# A two-helix minibinder on the acidic helical face of a DUF2750 protein

## The surface the binder covers

The target is a DUF2750 domain-containing protein from Gammaproteobacteria. The binder covers a face built mostly from target helices, where a shallow strip of small and greasy side chains runs between acidic ones. Leucine, alanine and valine offer places to bury nonpolar groups, a tryptophan marks one end, and the surrounding aspartates and glutamates give the surface a strongly negative character. The structures and the binding outcomes described here are all computed, and none has been measured.

Target sequence: MDMTDFSSLDPAMQGFLQEAVENGTVYALQDDEGWALTESTEDPDVMVLPLWSSVEGADAAATGEWSIYSSTAIALDELLEDWLPGLQQDGLRVGVNWDAALDGVELPPLELQADLEAVIVAADESGLWDDDDESDGASP

The starting design is a minibinder of 70 residues that lays two helices across this face.

Starting binder sequence: MSEKEMLKMQAKMVVLYFFEERKEMRESYKENKEYMTEEEKKEFYEMMEDFYKSFLFNVQELLKKIKEAQ

The predicted pose of the binder on its target:
């Protein structure tokens, strides 16, 4: 059983997880005042930060009322180490690969963090869990 | 089998267990959420939060041990 056994997940979520881990980057929308947020469809007291695994997806969502926003890259390690823990502590949810109508899956940041870490472990065909910032093997 | 290889196997088993348990919990929630009170939904989210925290701790500890085993 591996990463391809996500067949029960929403296709947009599956694509987000695979592409984010493969590319090491995700995208959010921001303007000069802050990040684009919207109300959760499940709980109107909760705000959602939408994320995309591609700049094309993020740009496609920056229409209508959201045309004032621009896509901004977030490194995957910053997402995992800083963003998702902070969003969880602040009680926000995240959206993943929402379409241009801002339709899609929302979930707790901690769940997304767990899913990404699980995909990283499952996808270690290139030695990803032997991080590049190890100093051993530096050229003499 | 080396210690590093055993730790990598353990990490993959933890991840497989995580996917199976998460799937079961999500399917149960999806089937039952329209019958749940707001308090019951809150309790479910707290249970899910604990589940994810436990998984993250276990995986991060295993990854640390794998790096140290080099």
């Amino acid at each position: 059983m591996d990463m391809t056994d996500f067949s029960s997940l929403d296709p947009a979520m599956q694509g987000f997880l695979q592409e984010a881990v493969e590319n090491g980057t995700v995208y959010a929308l921001q303007d000069d005042e802050g990040w684009a947020l919207t109300e959760s469809t499940e709980d109107p007291d909760v705000m959602v930060l939408p994320l995309w695994s591609s700049v094309e997806g993020a740009d496609a969502a920056a229409t209508g009322e959201w045309s004032i926003y621009s896509s901004t890259a977030i490194a995957l390690d910053e997402l995992l180490e800083d963003w998702l823990p902070g969003l969880q502590q602040d009680g926000l949810r995240v959206g993943v690969n929402w379409d241009a109508a801002l339709d899609g899956v929302e979930l707790p940041p901690l769940e997304l963090q767990a899913d990404l870490e699980a995909v990283i472990v499952a996808a270690d065909e290139s030695g990803l869990w032997d991080d590049d910032d190890e100093s051993d093997g530096a050229s003499p | 089998m080396s210690e590093k290889e055993m730790l990598k196997m353990q990490a993959k088993m933890v991840v497989l267990y995580f996917f199976e348990e998460r799937k079961e919990m999500r399917e149960s929630y999806k089937e039952n959420k329209e019958y749940m009170t707001e308090e019951e939904k809150k309790e479910f989210y707290e249970m899910m939060e604990d589940f994810y925290k436990s998984f993250l701790f276990n995986v991060q500890e295993l990854l640390k041990k794998i790096k140290e085993a080099q």

In the starting model, helix 1 of the binder sets Phe18 against the target's Ala114 and Ala118, and Phe19 against Phe6 and Ala118. Its Arg22 and Arg26 form salt bridges with the target's Asp115 and Glu111. Helix 2 brings Tyr52, Phe55 and Leu56 to the stretch of target from Leu110 to Ala118, while Lys8, Lys12, Leu63 and Ile66 gather around the target's Trp129. Each variant below is compared with the baseline, meaning the best design so far; only a variant predicted to bind better replaces it.

## The alanine strip between the two helices

The first variant places threonine at Leu56, on helix 2. In the baseline, Leu56 lies against the target's Leu110, Gln113, Ala114 and Glu117. Under this mutation, predicted affinity for the target holds steady, and the baseline stays. Thr56 keeps Gln113 and Ala114 but gives up Leu110 and Glu117. The pose shifts, bringing binder Ala11 to Val121 and a hydrogen bond from Gln60 to Glu117, while Phe18 loses Ala118. The new contacts may offset the loss of nonpolar surface.

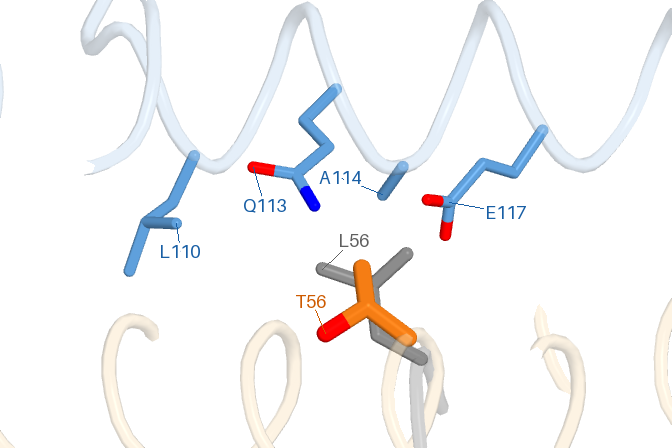
Threonine in place of the binder's Leu56, near target residues Leu110, Gln113, Ala114 and Glu117; the old side chain is gray, the new one orange and the target's residues blue. The close-ups each come from a single predicted structure, whose polar contacts are dashed; the description keeps to bonds found in a majority of the models.

The next variant puts proline in place of Phe18, in the middle of helix 1, where the phenylalanine covers the target's Ala114 and Ala118. Following this mutation, the target is expected to be bound worse than by the baseline, which is retained. Pro18 makes no lasting contact with the target. The pose moves, and Phe19 exchanges Ala118 for Leu9, while Glu49 and Lys53 both leave Leu110. Proline removes the aromatic ring and also fits poorly inside a helix, so either effect could contribute.

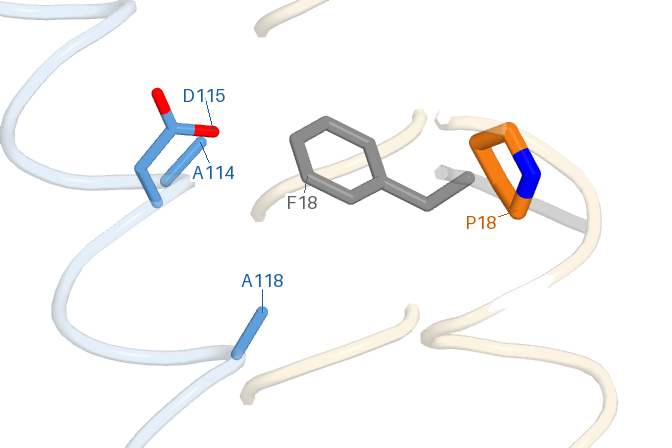
Proline in place of the binder's Phe18, with target residues Ala114, Asp115 and Ala118.

## Along helix 1, from its first turns to its far end

Asparagine now replaces Lys4, near the start of helix 1. The lysine only grazes the target's Asp130. Here is the call: predicted binding is flat, and the baseline is unchanged. Asn4 has no lasting contact, while the binder's Lys12 comes to rest against Glu125. The original contact was so loose that its loss probably costs little, even though a positive charge disappears.

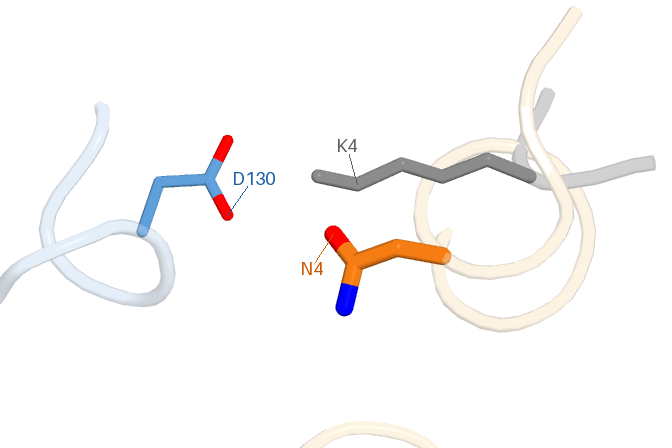
Asparagine in place of the binder's Lys4, near the target's Asp130.

A double variant follows: isoleucine in place of Phe18 on helix 1, and leucine in place of Lys53 on helix 2. Phe18 covers the target's Ala114 and Ala118, and Lys53 lies along Leu110. For this pair, predicted binding deteriorates by a wide margin versus the baseline, which stands. The model does not settle on a reliable arrangement, so there are no new contacts to interpret. One mutation removes an aromatic ring and the other a positive charge, and the result cannot be divided between them.

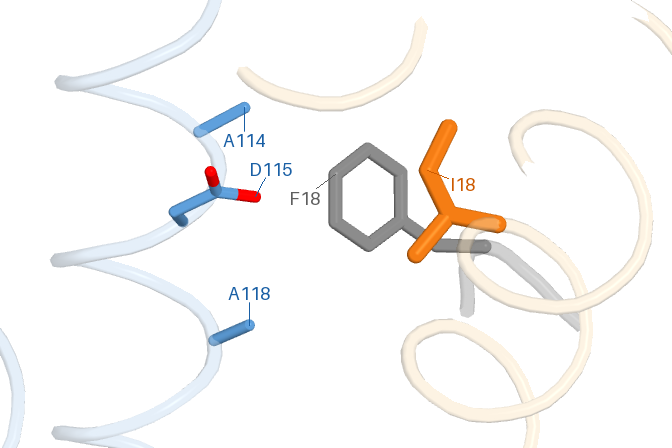
Isoleucine in place of the binder's Phe18, with target residues Ala114, Asp115 and Ala118.

At the far end of helix 1, arginine takes the place of Lys33, which has no lasting contact with the target. Under this mutation, predicted affinity holds steady, and the baseline remains. Arg33 does not reach the target either, although the overall pose shifts somewhat. The substitution preserves the positive charge at a position away from the interface, which is consistent with the small effect.

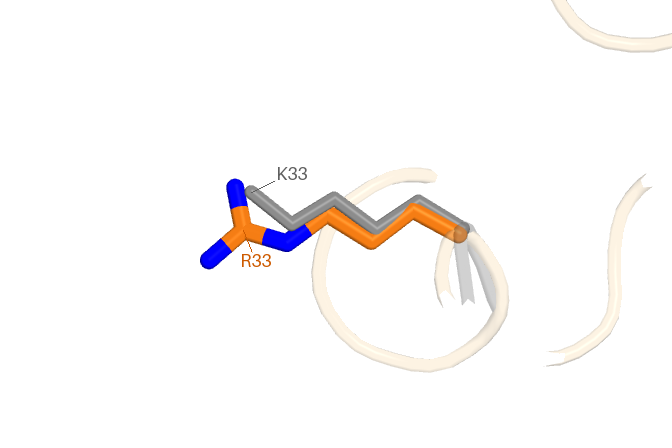
Arginine in place of the binder's Lys33, with the old binder laid onto the new pose; no target residue is close enough to be drawn.

## Position 55 and the approach to Glu117

Attention turns to helix 2, where methionine replaces Phe55. The phenylalanine rests on the target's Ala114 and Ala118. Following the mutation, the target is expected to be bound less well than by the baseline, which is kept. Met55 holds no lasting contact, the pose shifts, and Val59 moves against Glu117. The loss of both alanine contacts is a likely part of the cost.

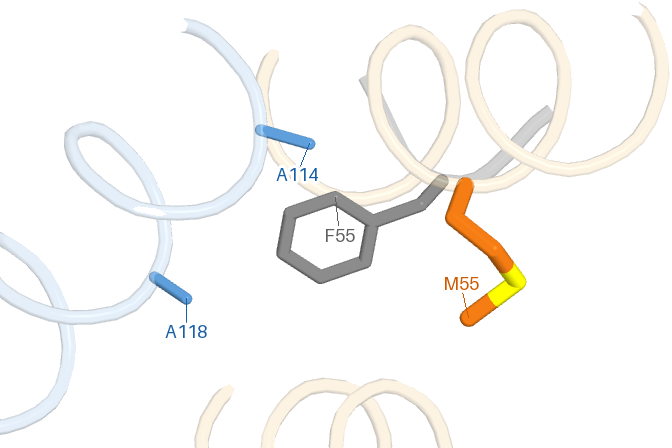
Methionine in place of the binder's Phe55, with target residues Ala114 and Ala118.

The same position is then given leucine, again replacing a Phe55 that touches the target's Ala114 and Ala118. Here is the call for this variant: predicted binding is sharply down, and the baseline does not change. No dependable pose emerges, so the contacts cannot explain the result. Leucine is nonpolar too, so greasiness alone evidently does not satisfy the model here.

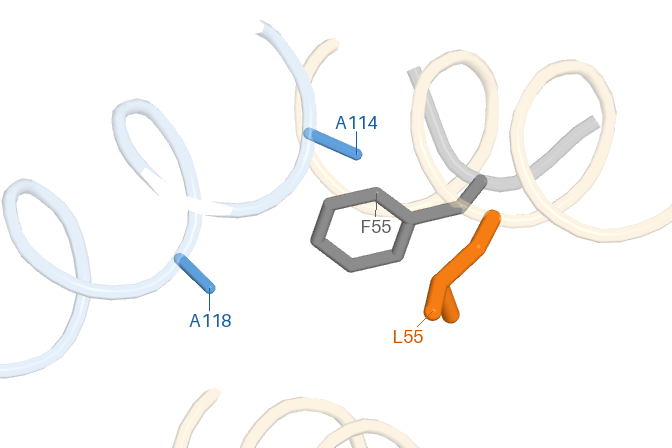
Leucine in place of the binder's Phe55, with target residues Ala114 and Ala118.

One turn or so further along helix 2, arginine replaces Gln60, which sits loosely near the target's Gln113 and Glu117. With this mutation, predicted binding improves over the baseline, and the variant becomes the new baseline. Arg60 forms a salt bridge with Glu117. Exchanging a neutral side chain for a positive one beside an acidic residue is the probable reason.

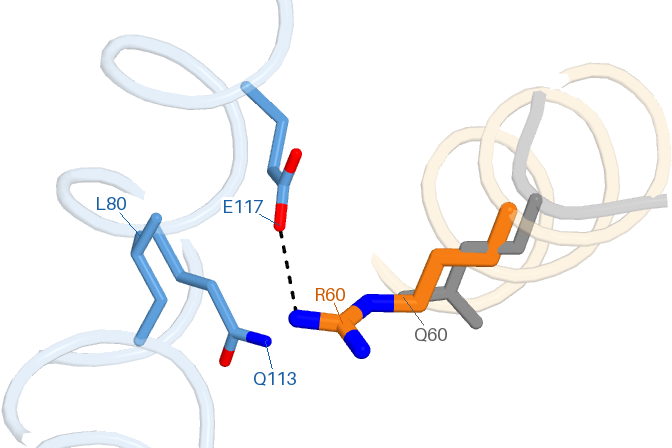
Arginine in place of the binder's Gln60, with target residues Leu80, Gln113 and Glu117.

Methionine in place of Phe55 is now examined again, this time with Arg60 present. Phe55 still covers the target's Ala114 and Ala118. Under this mutation, predicted affinity goes down by a large margin, and the Arg60 design remains the baseline. The model yields no trustworthy pose, leaving the contacts silent on the cause. Methionine is therefore unfavorable in both settings, and Arg60 does not rescue it.

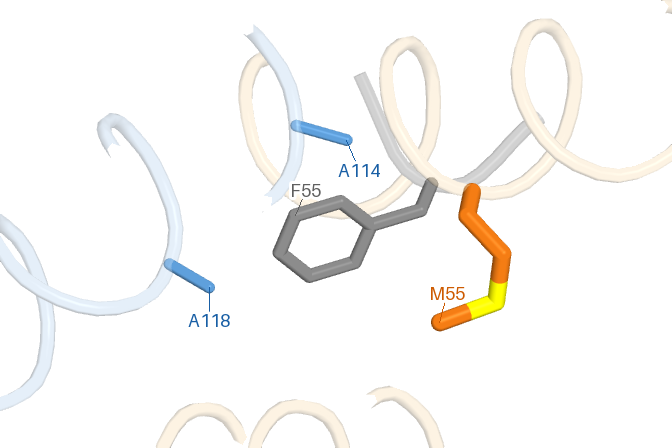
Methionine in place of the binder's Phe55 in the Arg60 background, with target residues Ala114 and Ala118.

## The acidic rim around Glu111 and Glu117

Glutamate next replaces Tyr52 on helix 2. The tyrosine lies against the target's Leu110, Glu111 and Ala114. Following this mutation, the target is expected to be bound worse than by the baseline, which stays in place. Glu52 still touches Leu110 and Glu111 but loses Ala114, and it brings a negative charge close to the negative Glu111. Lys12 gains a salt bridge with Glu125, evidently without making up the difference. Repulsion between like charges, together with the lost aromatic ring, is a reasonable explanation.

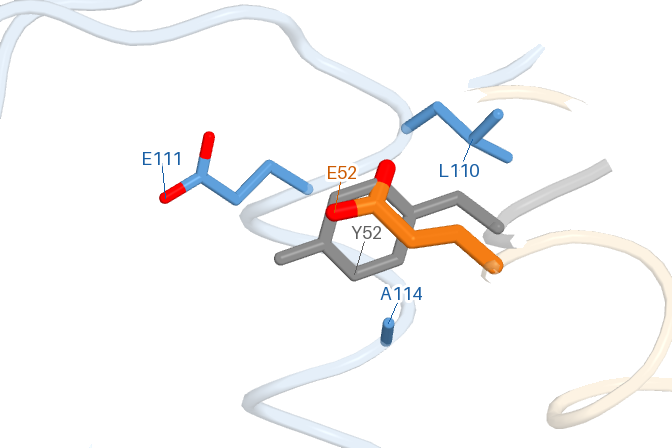
Glutamate in place of the binder's Tyr52, with target residues Leu110, Glu111 and Ala114.

Two mutations are then combined: lysine in place of Arg26 on helix 1, and arginine in place of Leu63 on helix 2. Arg26 forms a salt bridge with the target's Glu111, whereas Leu63 sits loosely by Glu117 and Val121. Here is the call for the pair: predicted binding is up, and this variant becomes the baseline. Lys26 preserves the salt bridge with Glu111, and Arg63 gains one with Glu117. The added charge at position 63 may help, but the two mutations are never separated, so neither can be credited alone.

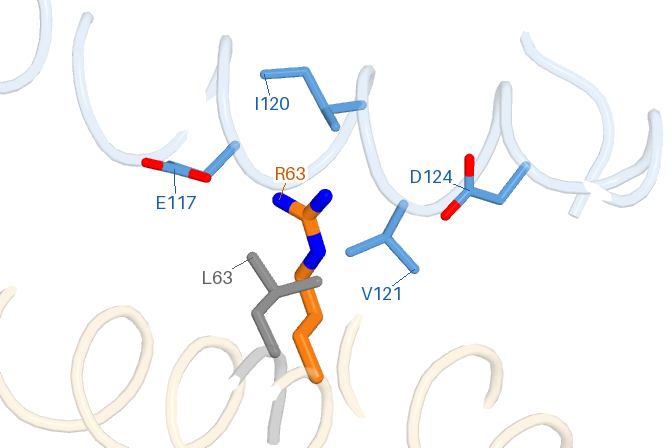
Arginine in place of the binder's Leu63, with target residues Glu117, Ile120, Val121 and Asp124.

Near the start of helix 2, aspartate replaces Glu49, whose side chain lies against the target's Leu110. With this mutation, predicted binding holds steady versus the baseline, which is left as it is. Asp49 keeps the contact with Leu110, although the pose shifts. The side chain is shorter but carries the same charge, which fits the minor effect.

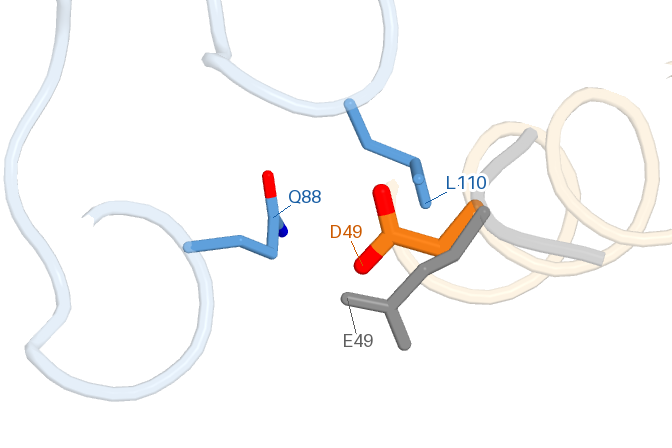
Aspartate in place of the binder's Glu49, with target residues Gln88 and Leu110.

## The strip revisited, with its polar flanks

Valine now takes the place of Phe55, which in the current baseline still covers the target's Ala114 and Ala118. Under this mutation, predicted affinity goes up, and the valine variant is carried forward as the baseline. Val55 itself only skims Ala114. Elsewhere, Ala11 meets Val121, Phe18 meets Asp115 and Phe19 meets Leu9, while Lys8 leaves Trp129, Val15 leaves Val121 and Phe19 leaves Ala118. The contacts do not clearly explain the gain. Valine is smaller than the leucine and methionine tried before it, but the leucine variant also lacks the later mutations, so the comparison is not clean.

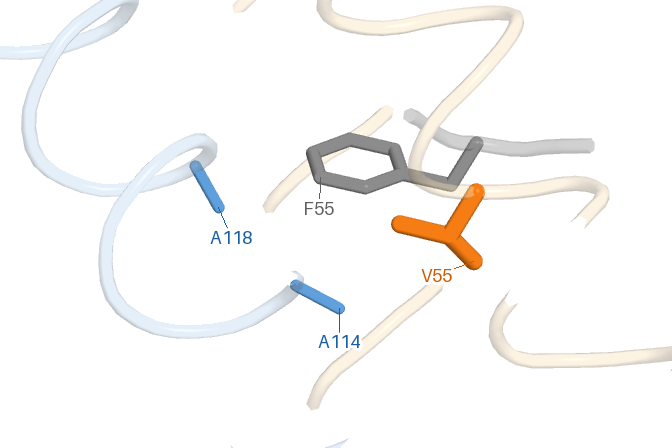
Valine in place of the binder's Phe55, with target residues Ala114 and Ala118.

Another double variant pairs serine in place of Leu56 with tryptophan in place of Lys67, both on helix 2. Leu56 lies against the target's Gln113, Ala114 and Glu117, and Lys67 forms a salt bridge with Asp133. Following these mutations, the target is expected to be bound worse than by the baseline, which is retained. Ser56 touches its old neighbors only loosely, and Trp67 has no lasting contact. Phe19 regains Ala118 and Tyr52 regains Ala114, but Val59 loses Ala118. Lost nonpolar surface and a lost charge pair may both matter; their shares are unknown.

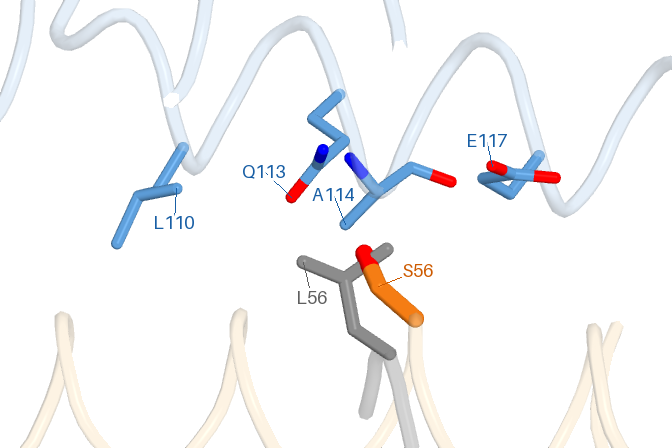
Serine in place of the binder's Leu56, with target residues Leu110, Gln113, Ala114 and Glu117.

A triple variant brings glutamine in place of Arg22 on helix 1, with valine in place of Tyr52 and leucine in place of Ile66 on helix 2. Arg22 forms salt bridges with the target's Glu111 and Asp115. Tyr52 touches Leu110 and Glu111 and hydrogen-bonds to the latter, and Ile66 sits loosely near Val121. Here is the call: predicted binding is far down, and the baseline holds. Gln22 keeps only a hydrogen bond to Asp115, Val52 still touches Leu110 and Glu111 but cannot hydrogen-bond through its side chain, and Leu66 loses its light contact. Weaker polar pairing with the acidic rim is a plausible cause, though the three mutations cannot be told apart.

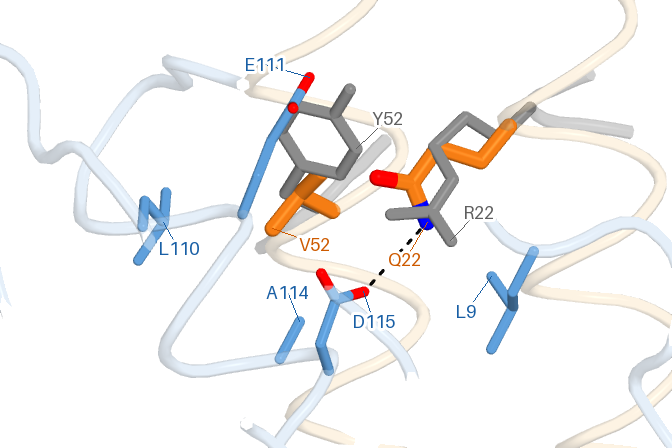
Valine in place of the binder's Tyr52 and glutamine in place of Arg22, with target residues Leu9, Leu110, Glu111, Ala114 and Asp115.

## From the Leu9 loop to Glu117

Three mutations on helix 1 arrive together: valine in place of Ala11, leucine in place of Phe19, and lysine in place of Arg22. Ala11 touches the target's Val121, Phe19 touches Phe6 and Leu9, and Arg22 pairs with Glu111 and Asp115. For this trio, predicted binding improves over the baseline, and the variant takes its place. Val11 adds Glu125 to its contact with Val121, Leu19 keeps both of its partners, and Lys22 keeps both salt bridges. Ile66 on helix 2 also gains Asp124 and Leu128, while Val59 leaves Ala118. The trio retains the main contacts and adds nonpolar surface at position 11, but no single mutation can claim the gain.

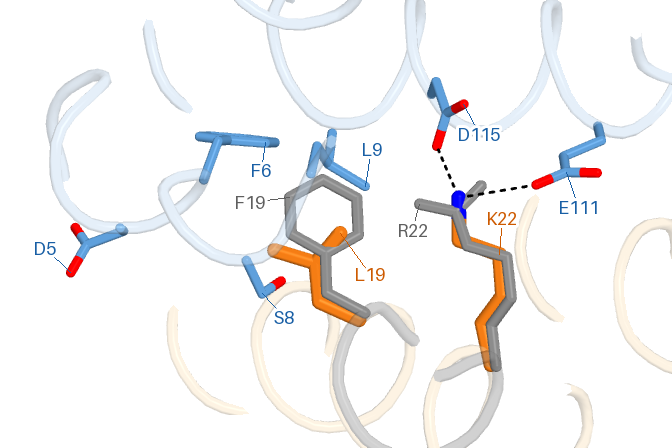
Leucine in place of the binder's Phe19 and lysine in place of Arg22, with target residues Asp5, Phe6, Ser8, Leu9, Glu111 and Asp115.

Finally, glutamine returns in place of Arg60, which forms a salt bridge with the target's Glu117. Under this mutation, predicted affinity holds steady, and the baseline keeps Arg60. Gln60 remains against Glu117 and hydrogen-bonds to it. The hydrogen bond may largely stand in for the salt bridge in this background, whereas the original Gln60 sat there only loosely.

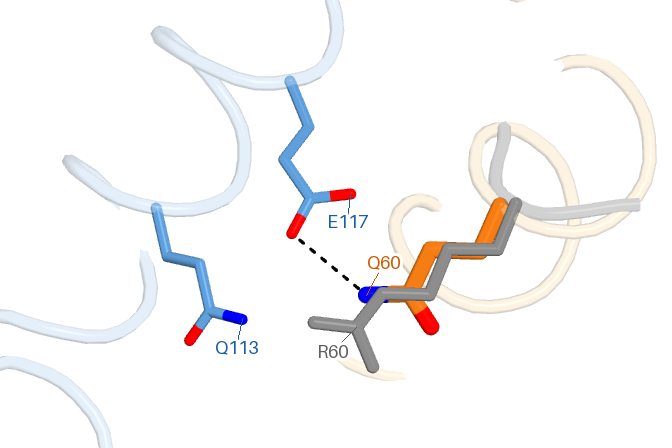
Glutamine in place of the binder's Arg60, with target residues Gln113 and Glu117.

## The assembled interface

The best design overall is the one that combines Val11, Leu19, Lys22, Lys26, Val55, Arg60 and Arg63. It is predicted to bind far better than the starting design, and its modelled interface is confident.

Final binder sequence: MSEKEMLKMQVKMVVLYFLEEKKEMKESYKENKEYMTEEEKKEFYEMMEDFYKSVLFNVRELRKKIKEAQ

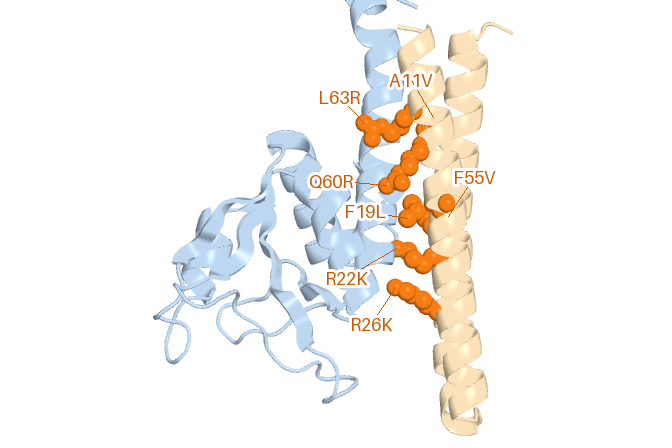
The whole final complex, with the target in pale blue, the binder in pale orange, and the side chains that differ from the start as orange spheres.

## What this target wants from a binder

The predictions favor a binder that is nonpolar along its center and positively charged toward the acidic rim. On helix 1, Phe18 covers the target's Ala114 and Ala118. Proline there is predicted to weaken binding, and isoleucine fails in company with a change at Lys53, so an aromatic residue is the safer choice. Val11 and Leu19 supply nonpolar contacts to Val121 and to the Phe6 and Leu9 pocket, although their individual worth is untested.

Positions 22 and 26 suit a positive side chain facing Glu111 and Asp115. Lysine appears at both in variants that improve, while the neutral glutamine at 22 appears in one that falls far behind, always alongside other mutations. Arg63, which reaches Asp124 in the final model, follows the same logic with the same doubt. At position 60, arginine helps early but glutamine serves equally well later, so the value of that charge depends on its surroundings.

On helix 2, Tyr52 combines contact with Leu110 and a hydrogen bond to Glu111. Glutamate is a poor substitute, and valine fares badly within a triple change. Leu56 tolerates threonine, but serine appears in a weaker pair, so keeping some nonpolar bulk is prudent. Position 55 is the most particular: valine is favored in the later background, while methionine and leucine are disfavored in the earlier ones, for reasons the contacts do not reveal.

What to avoid, then, is negative charge beside Glu111, proline within helix 1, and the loss of several polar partners at once. Positions 4, 33 and 49 tolerate the modest changes tried and offer little leverage.